Client: How does a nanobody grip a helical surface where exposed hydrophobic side chains sit among charged ones? My target is a cyclodeaminase/cyclohydrolase domain-containing protein from Euryarchaeota.

Target sequence: MNEGYLQILNSISSSKPTPGGGSVAALTLAHGHSLSVMVSRLTVNSDKWIDGHTVANNIISQSEKNISRCLTLANNDSSAFEGVMEAYRLPKDEEGSNIRSIAIRKATIEAAEAPLETMKFSLKFMHTLADLAKECNANALTDLASAAELGISACKMAEFNVRINIDHLSGDDIDSLQTASQNLLTECNQVMSEITQLYTNRLGW

Starting nanobody: QLQLVESGGGLVQAGGSMRLSCAASRNIRIIVMGWHRQAPGKQRELVAKIIFYELEYADSVKGRFTISRDNTKNTVYLQMNSLKVEDTAVYYCAAEEAIENVDYWGQGTQVTVSS

Consultant: It has to cover the nonpolar groups while leaving the charges either paired or in water. Here the binder starts with hydrophobic residues around target Tyr88 and Ile104, and salt bridges to target Arg89, Lys92, Arg100 and Asp167. Numbering is sequential along each chain, with no antibody scheme. The structures are computed, and every verdict reflects a predicted interface, not a measured affinity.

Client: What does I99V do in CDR3?

Consultant: It is predicted to leave stability essentially unchanged, so the starting design stays. Valine, one carbon smaller, still reaches target Ile104, Arg105 and Leu169, while binder Ile51 picks up target Met85.

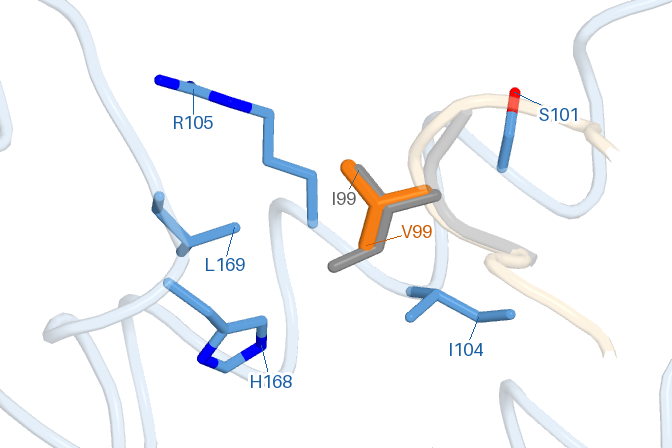
I99V beside target Ile104, Arg105 and Leu169, with the old side chain gray, the new one orange and target residues blue. Dashes in these pictures mark polar contacts in a single prediction; only those that persist from model to model count as bonds in the text.

Client: And I99D?

Consultant: This mutant is predicted to destabilize the complex greatly. It has no reliable pose, but a short carboxylate plausibly suits the nonpolar surface of target Ile104 and Leu169 poorly, even with Arg105 nearby.

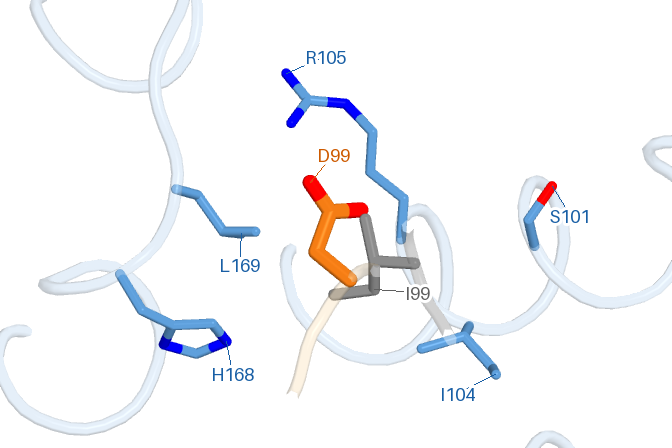
I99D with target Ile104, Arg105 and Leu169.

Client: What about F52V in CDR2?

Consultant: Strong destabilization is predicted. The binder's phenylalanine lies against target Phe81, Val84, Met85 and Tyr88. Valine probably cannot span that patch, though its placement is too uncertain to tell.

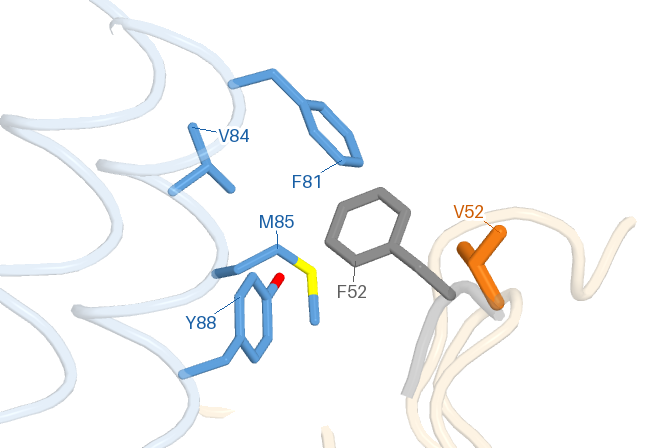
F52V laid onto the earlier design's pose, with target Phe81, Val84, Met85 and Tyr88.

Client: How does V32E in CDR1 fare?

Consultant: It is predicted to destabilize the complex. Binder position 32 exchanges contact with target Tyr88 for a salt bridge to target Arg100, and neighboring contacts rearrange. The ion pair may not repay the lost packing and the cost of pulling water off glutamate.

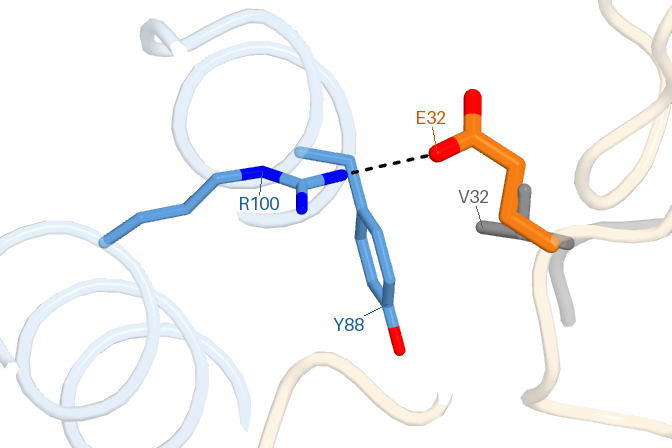
V32E with target Tyr88 and Arg100.

Client: What happens with E96W in CDR3?

Consultant: The complex is predicted to become less stable. Tryptophan rests against target Tyr88, Arg100 and Ile104, but gives up the glutamate's salt bridge to Arg100. That suggests charge pairing matters more here than added surface.

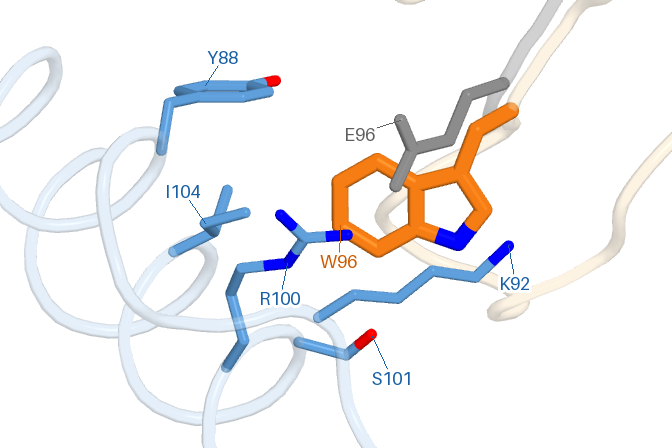
E96W with target Tyr88, Arg100 and Ile104.

Client: And N101K, in the same loop?

Consultant: This substitution is predicted to stabilize the complex, giving the best design so far. Lysine keeps asparagine's hydrogen bond to the backbone of target Ser97, adds one to target Asn98, and touches target Asp93 and Ser101. Its longer reach seems to outweigh binder Ile99 losing target Leu169.

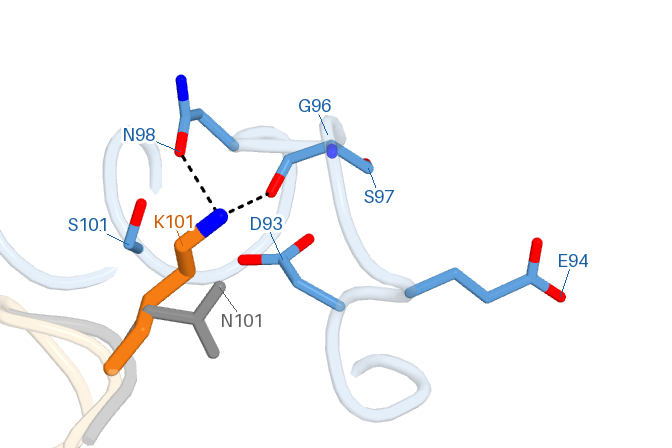
N101K with target Asp93, Ser97, Asn98 and Ser101.

Client: With N101K carried forward, what does I99L do?

Consultant: It is predicted to destabilize the complex severely. Isoleucine meets target Ile104 and Arg105, whereas the mutant cannot be placed with confidence. Leucine is similarly hydrophobic but branches farther from the backbone, so fit within this version of the loop may matter.

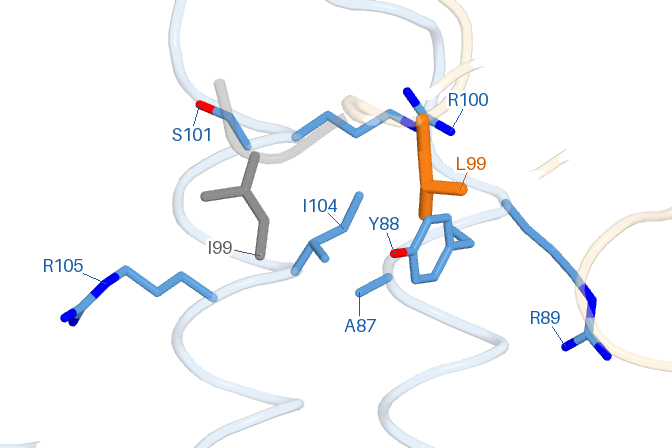
I99L laid onto the earlier design's pose, with target Tyr88, Ile104 and Arg105.

Client: What about V32I?

Consultant: A large loss of stability is predicted. The binder's valine touches target Tyr88, and with no trustworthy pose for isoleucine, the contacts cannot explain why one extra carbon costs so much.

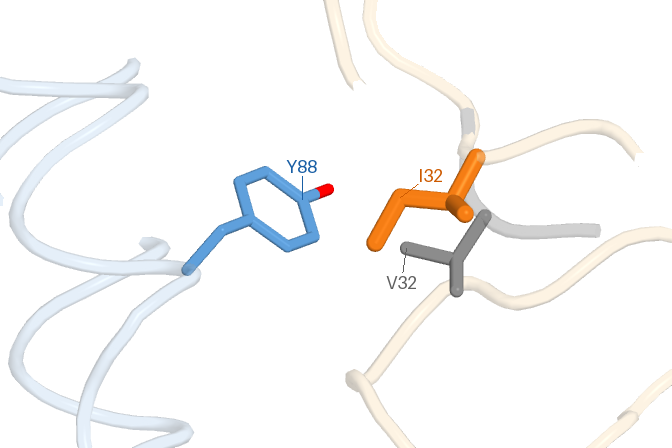
V32I beside target Tyr88.

Client: How does L55T in CDR2 turn out?

Consultant: It is predicted to stabilize the complex and joins N101K in the best design so far. Neither leucine nor threonine contacts the target consistently, so the effect is presumably indirect. Binder Ile30 gains a backbone hydrogen bond to target Tyr88 and contact with His168, and binder Glu96 reaches target Lys92. Meanwhile binder Ile31 leaves target Tyr88, and binder Phe52 leaves target Phe81 and Val84. V32E brings the same rearrangement, so that alone cannot explain the gain.

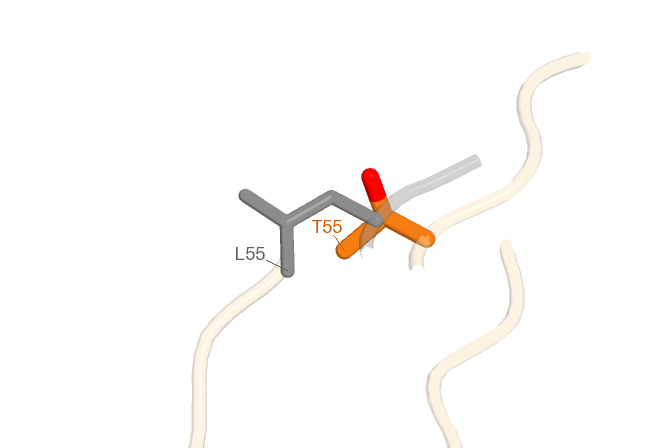
L55T, with no target residue near enough to draw.

Client: What if F52L, E54D, E96D and I99L come together?

Consultant: Together they are predicted to destabilize the complex greatly, leaving no dependable pose. Binder Glu54 and Glu96 pair with target Arg89 and Arg100 respectively, and shorter aspartates might fall short. The ring against target Met85 and Tyr88 also goes, so no single substitution can be blamed.

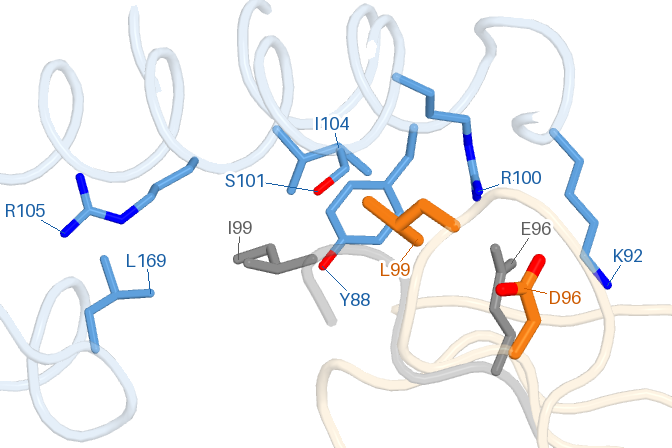
I99L and E96D laid onto the earlier design's pose, with target Lys92, Arg100, Ile104 and Arg105.

Client: And V32P, F52Y, E54H and I99L?

Consultant: This set is predicted to be strongly destabilizing, and its pose is unresolved. Proline restricts the backbone near target Tyr88, tyrosine adds a hydroxyl near target Met85, and histidine removes the negative charge facing target Arg89. Any of these, or the leucine, could contribute.

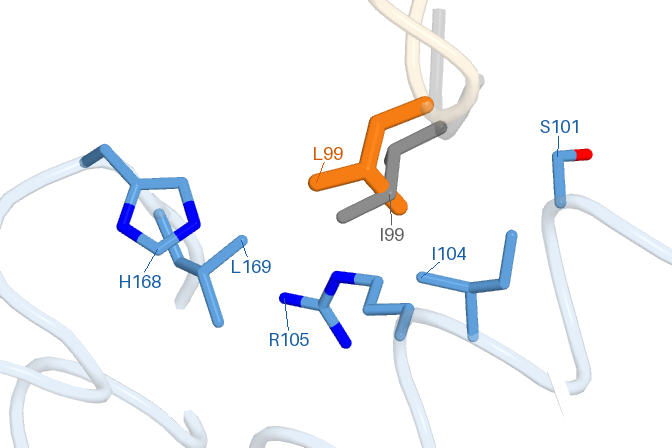
I99L with target Ser101, Ile104 and Arg105.

Client: What about R29S, I30L, Y53F and D103S?

Consultant: The prediction is a far less stable complex, with a shifted pose. The serines lose the salt bridges to target Asp167 and Lys92. Binder Leu30 keeps target His168 but loses the hydrogen bond to Tyr88, while binder Phe53 still meets target Pro17. Lost charge pairing is a plausible cause, though the substitutions are not separated.

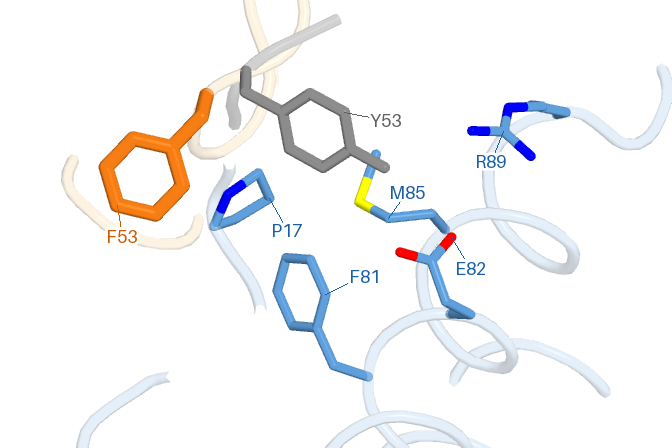
Y53F with target Pro17, Phe81 and Met85.

Client: What does V32I do now that L55T is present?

Consultant: It is again predicted to destabilize the complex greatly. Isoleucine touches target Tyr88 as valine does, while binder Ile99 loses its backbone hydrogen bond to target Ser101. So small a change hardly accounts for the size of the effect.

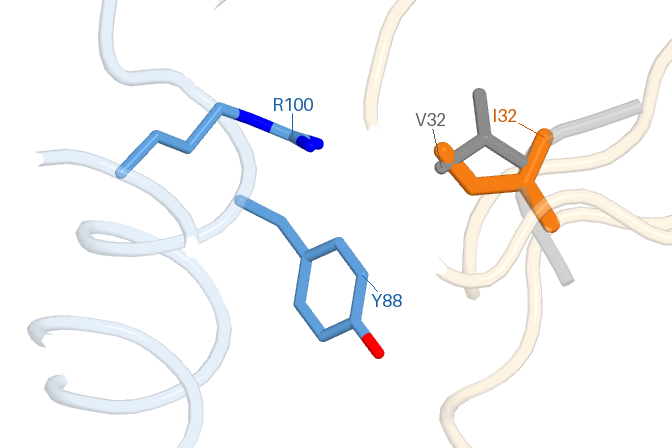
V32I with target Tyr88 and Arg100.

Client: And R29G in CDR1?

Consultant: Destabilization is predicted. Arginine pairs with target Asp167, lies along target Ile164 and hydrogen-bonds to its backbone; glycine only grazes target His168. Binder CDR3 also loses contacts with target Lys92 and Ser101. The arginine probably anchors this edge through both charge and length.

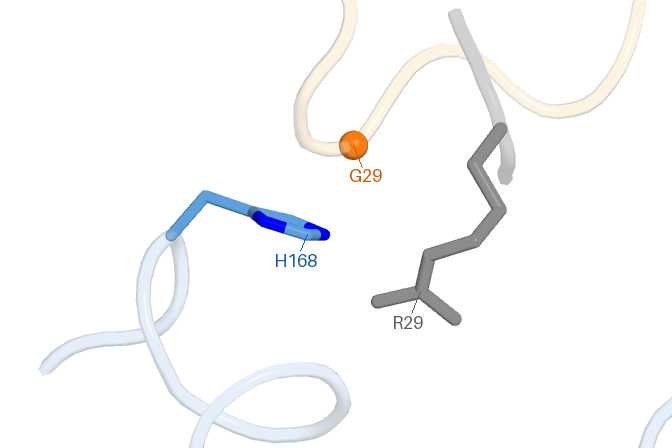
R29G near target His168, with the old binder laid onto the new pose.

Client: How about V32I, I51V, E97D and I99L together?

Consultant: This mutant is predicted to stabilize the complex, and all four substitutions enter the best design so far. Binder Ile32 and Val51 keep target Tyr88, and binder Phe52 regains target Val84. Binder Leu99 meets target Ile104 and Arg105 without the backbone hydrogen bond to Ser101, and binder position 97 still has no lasting contact. V32I and I99L each fare badly alone, so their fit apparently depends on their companions, although the contacts do not show which compensates.

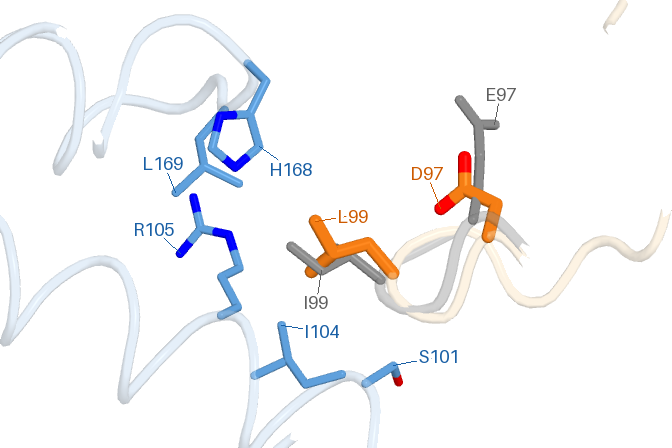
I99L and E97D with target Ser101, Ile104 and Arg105.

Client: What does E96W do in that background?

Consultant: It is predicted to destabilize the complex sharply. The glutamate's salt bridge to target Arg100 and contact with Lys92 give way to an uncertain pose. Both tryptophan mutants point toward a preference for the acid.

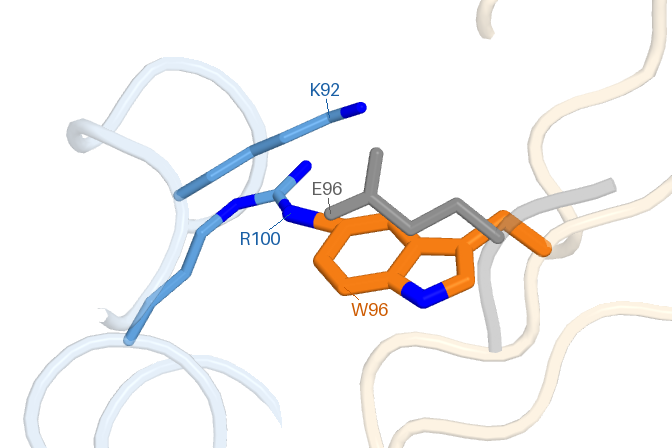
E96W with target Lys92 and Arg100.

Client: And A98I in CDR3?

Consultant: Predicted stability falls steeply. Alanine only brushes target Tyr88, Arg100, Ser101 and Ile104, and isoleucine presses against them all. However, binder Leu99 loses target Ile104 and Arg105, and binder Lys101 loses target Asp93. The added bulk may prop the loop away from the helix.

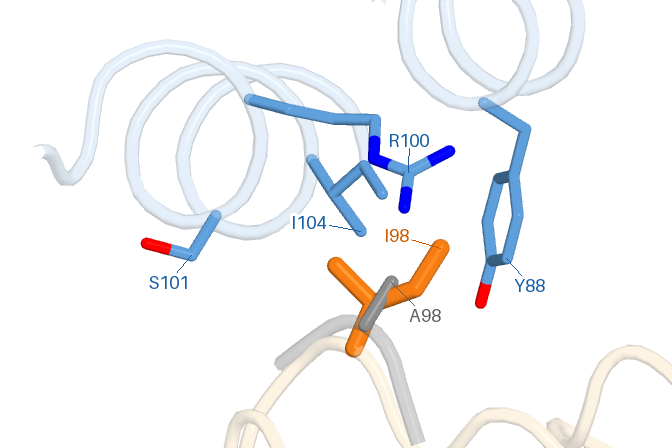
A98I with target Tyr88, Arg100, Ser101 and Ile104.

Client: How does F52V fare in this design?

Consultant: It is predicted to destabilize the complex. Phenylalanine spans target Val84, Met85 and Tyr88, while valine reaches only Met85, supporting the idea that this patch needs a broad side chain.

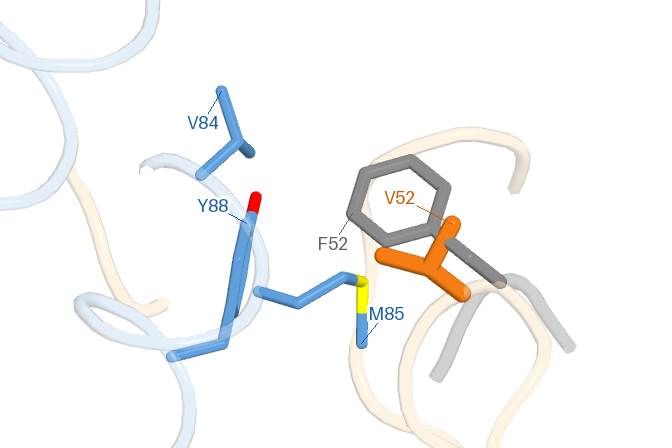
F52V with target Val84, Met85 and Tyr88.

Client: Which design is best overall?

Consultant: The one carrying V32I, I51V, L55T, E97D, I99L and N101K. It is predicted to form a far more stable complex than the start, with a confidently modelled interface.

Its sequence: QLQLVESGGGLVQAGGSMRLSCAASRNIRIIIMGWHRQAPGKQRELVAKIVFYETEYADSVKGRFTISRDNTKNTVYLQMNSLKVEDTAVYYCAAEDALEKVDYWGQGTQVTVSS

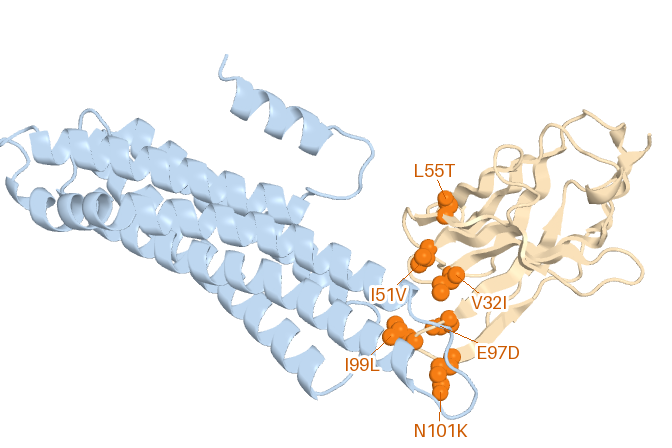
The whole final complex, with the target pale blue, the binder pale orange and side chains that differ from the start as orange spheres.

Client: So what does this target want from a binder?

Consultant: The predictions favor a hydrophobic center around target Tyr88, with aliphatic residues at binder positions 32 and 51 and the broad ring of Phe52 extending over target Val84 and Met85. Binder position 99 suits a branched hydrophobic side chain against target Ile104 and Arg105, while binder Ile30 and Tyr53 cover target His168 and Pro17.

Around that center, they favor long charged side chains: binder Arg29 for target Asp167, binder Glu96 for target Arg100, and binder Lys101 for hydrogen bonds to target Ser97 and Asn98. Binder Glu54 and Asp103 pair with target Arg89 and Lys92, though neither is changed alone.

In the binder, they disfavor acids at 32 or 99, bulk at 98, shrinking Phe52, and giving up the salt bridges at 29 or 96. Even conservative substitutions at 32 and 99 are best judged together with the rest of the sequence.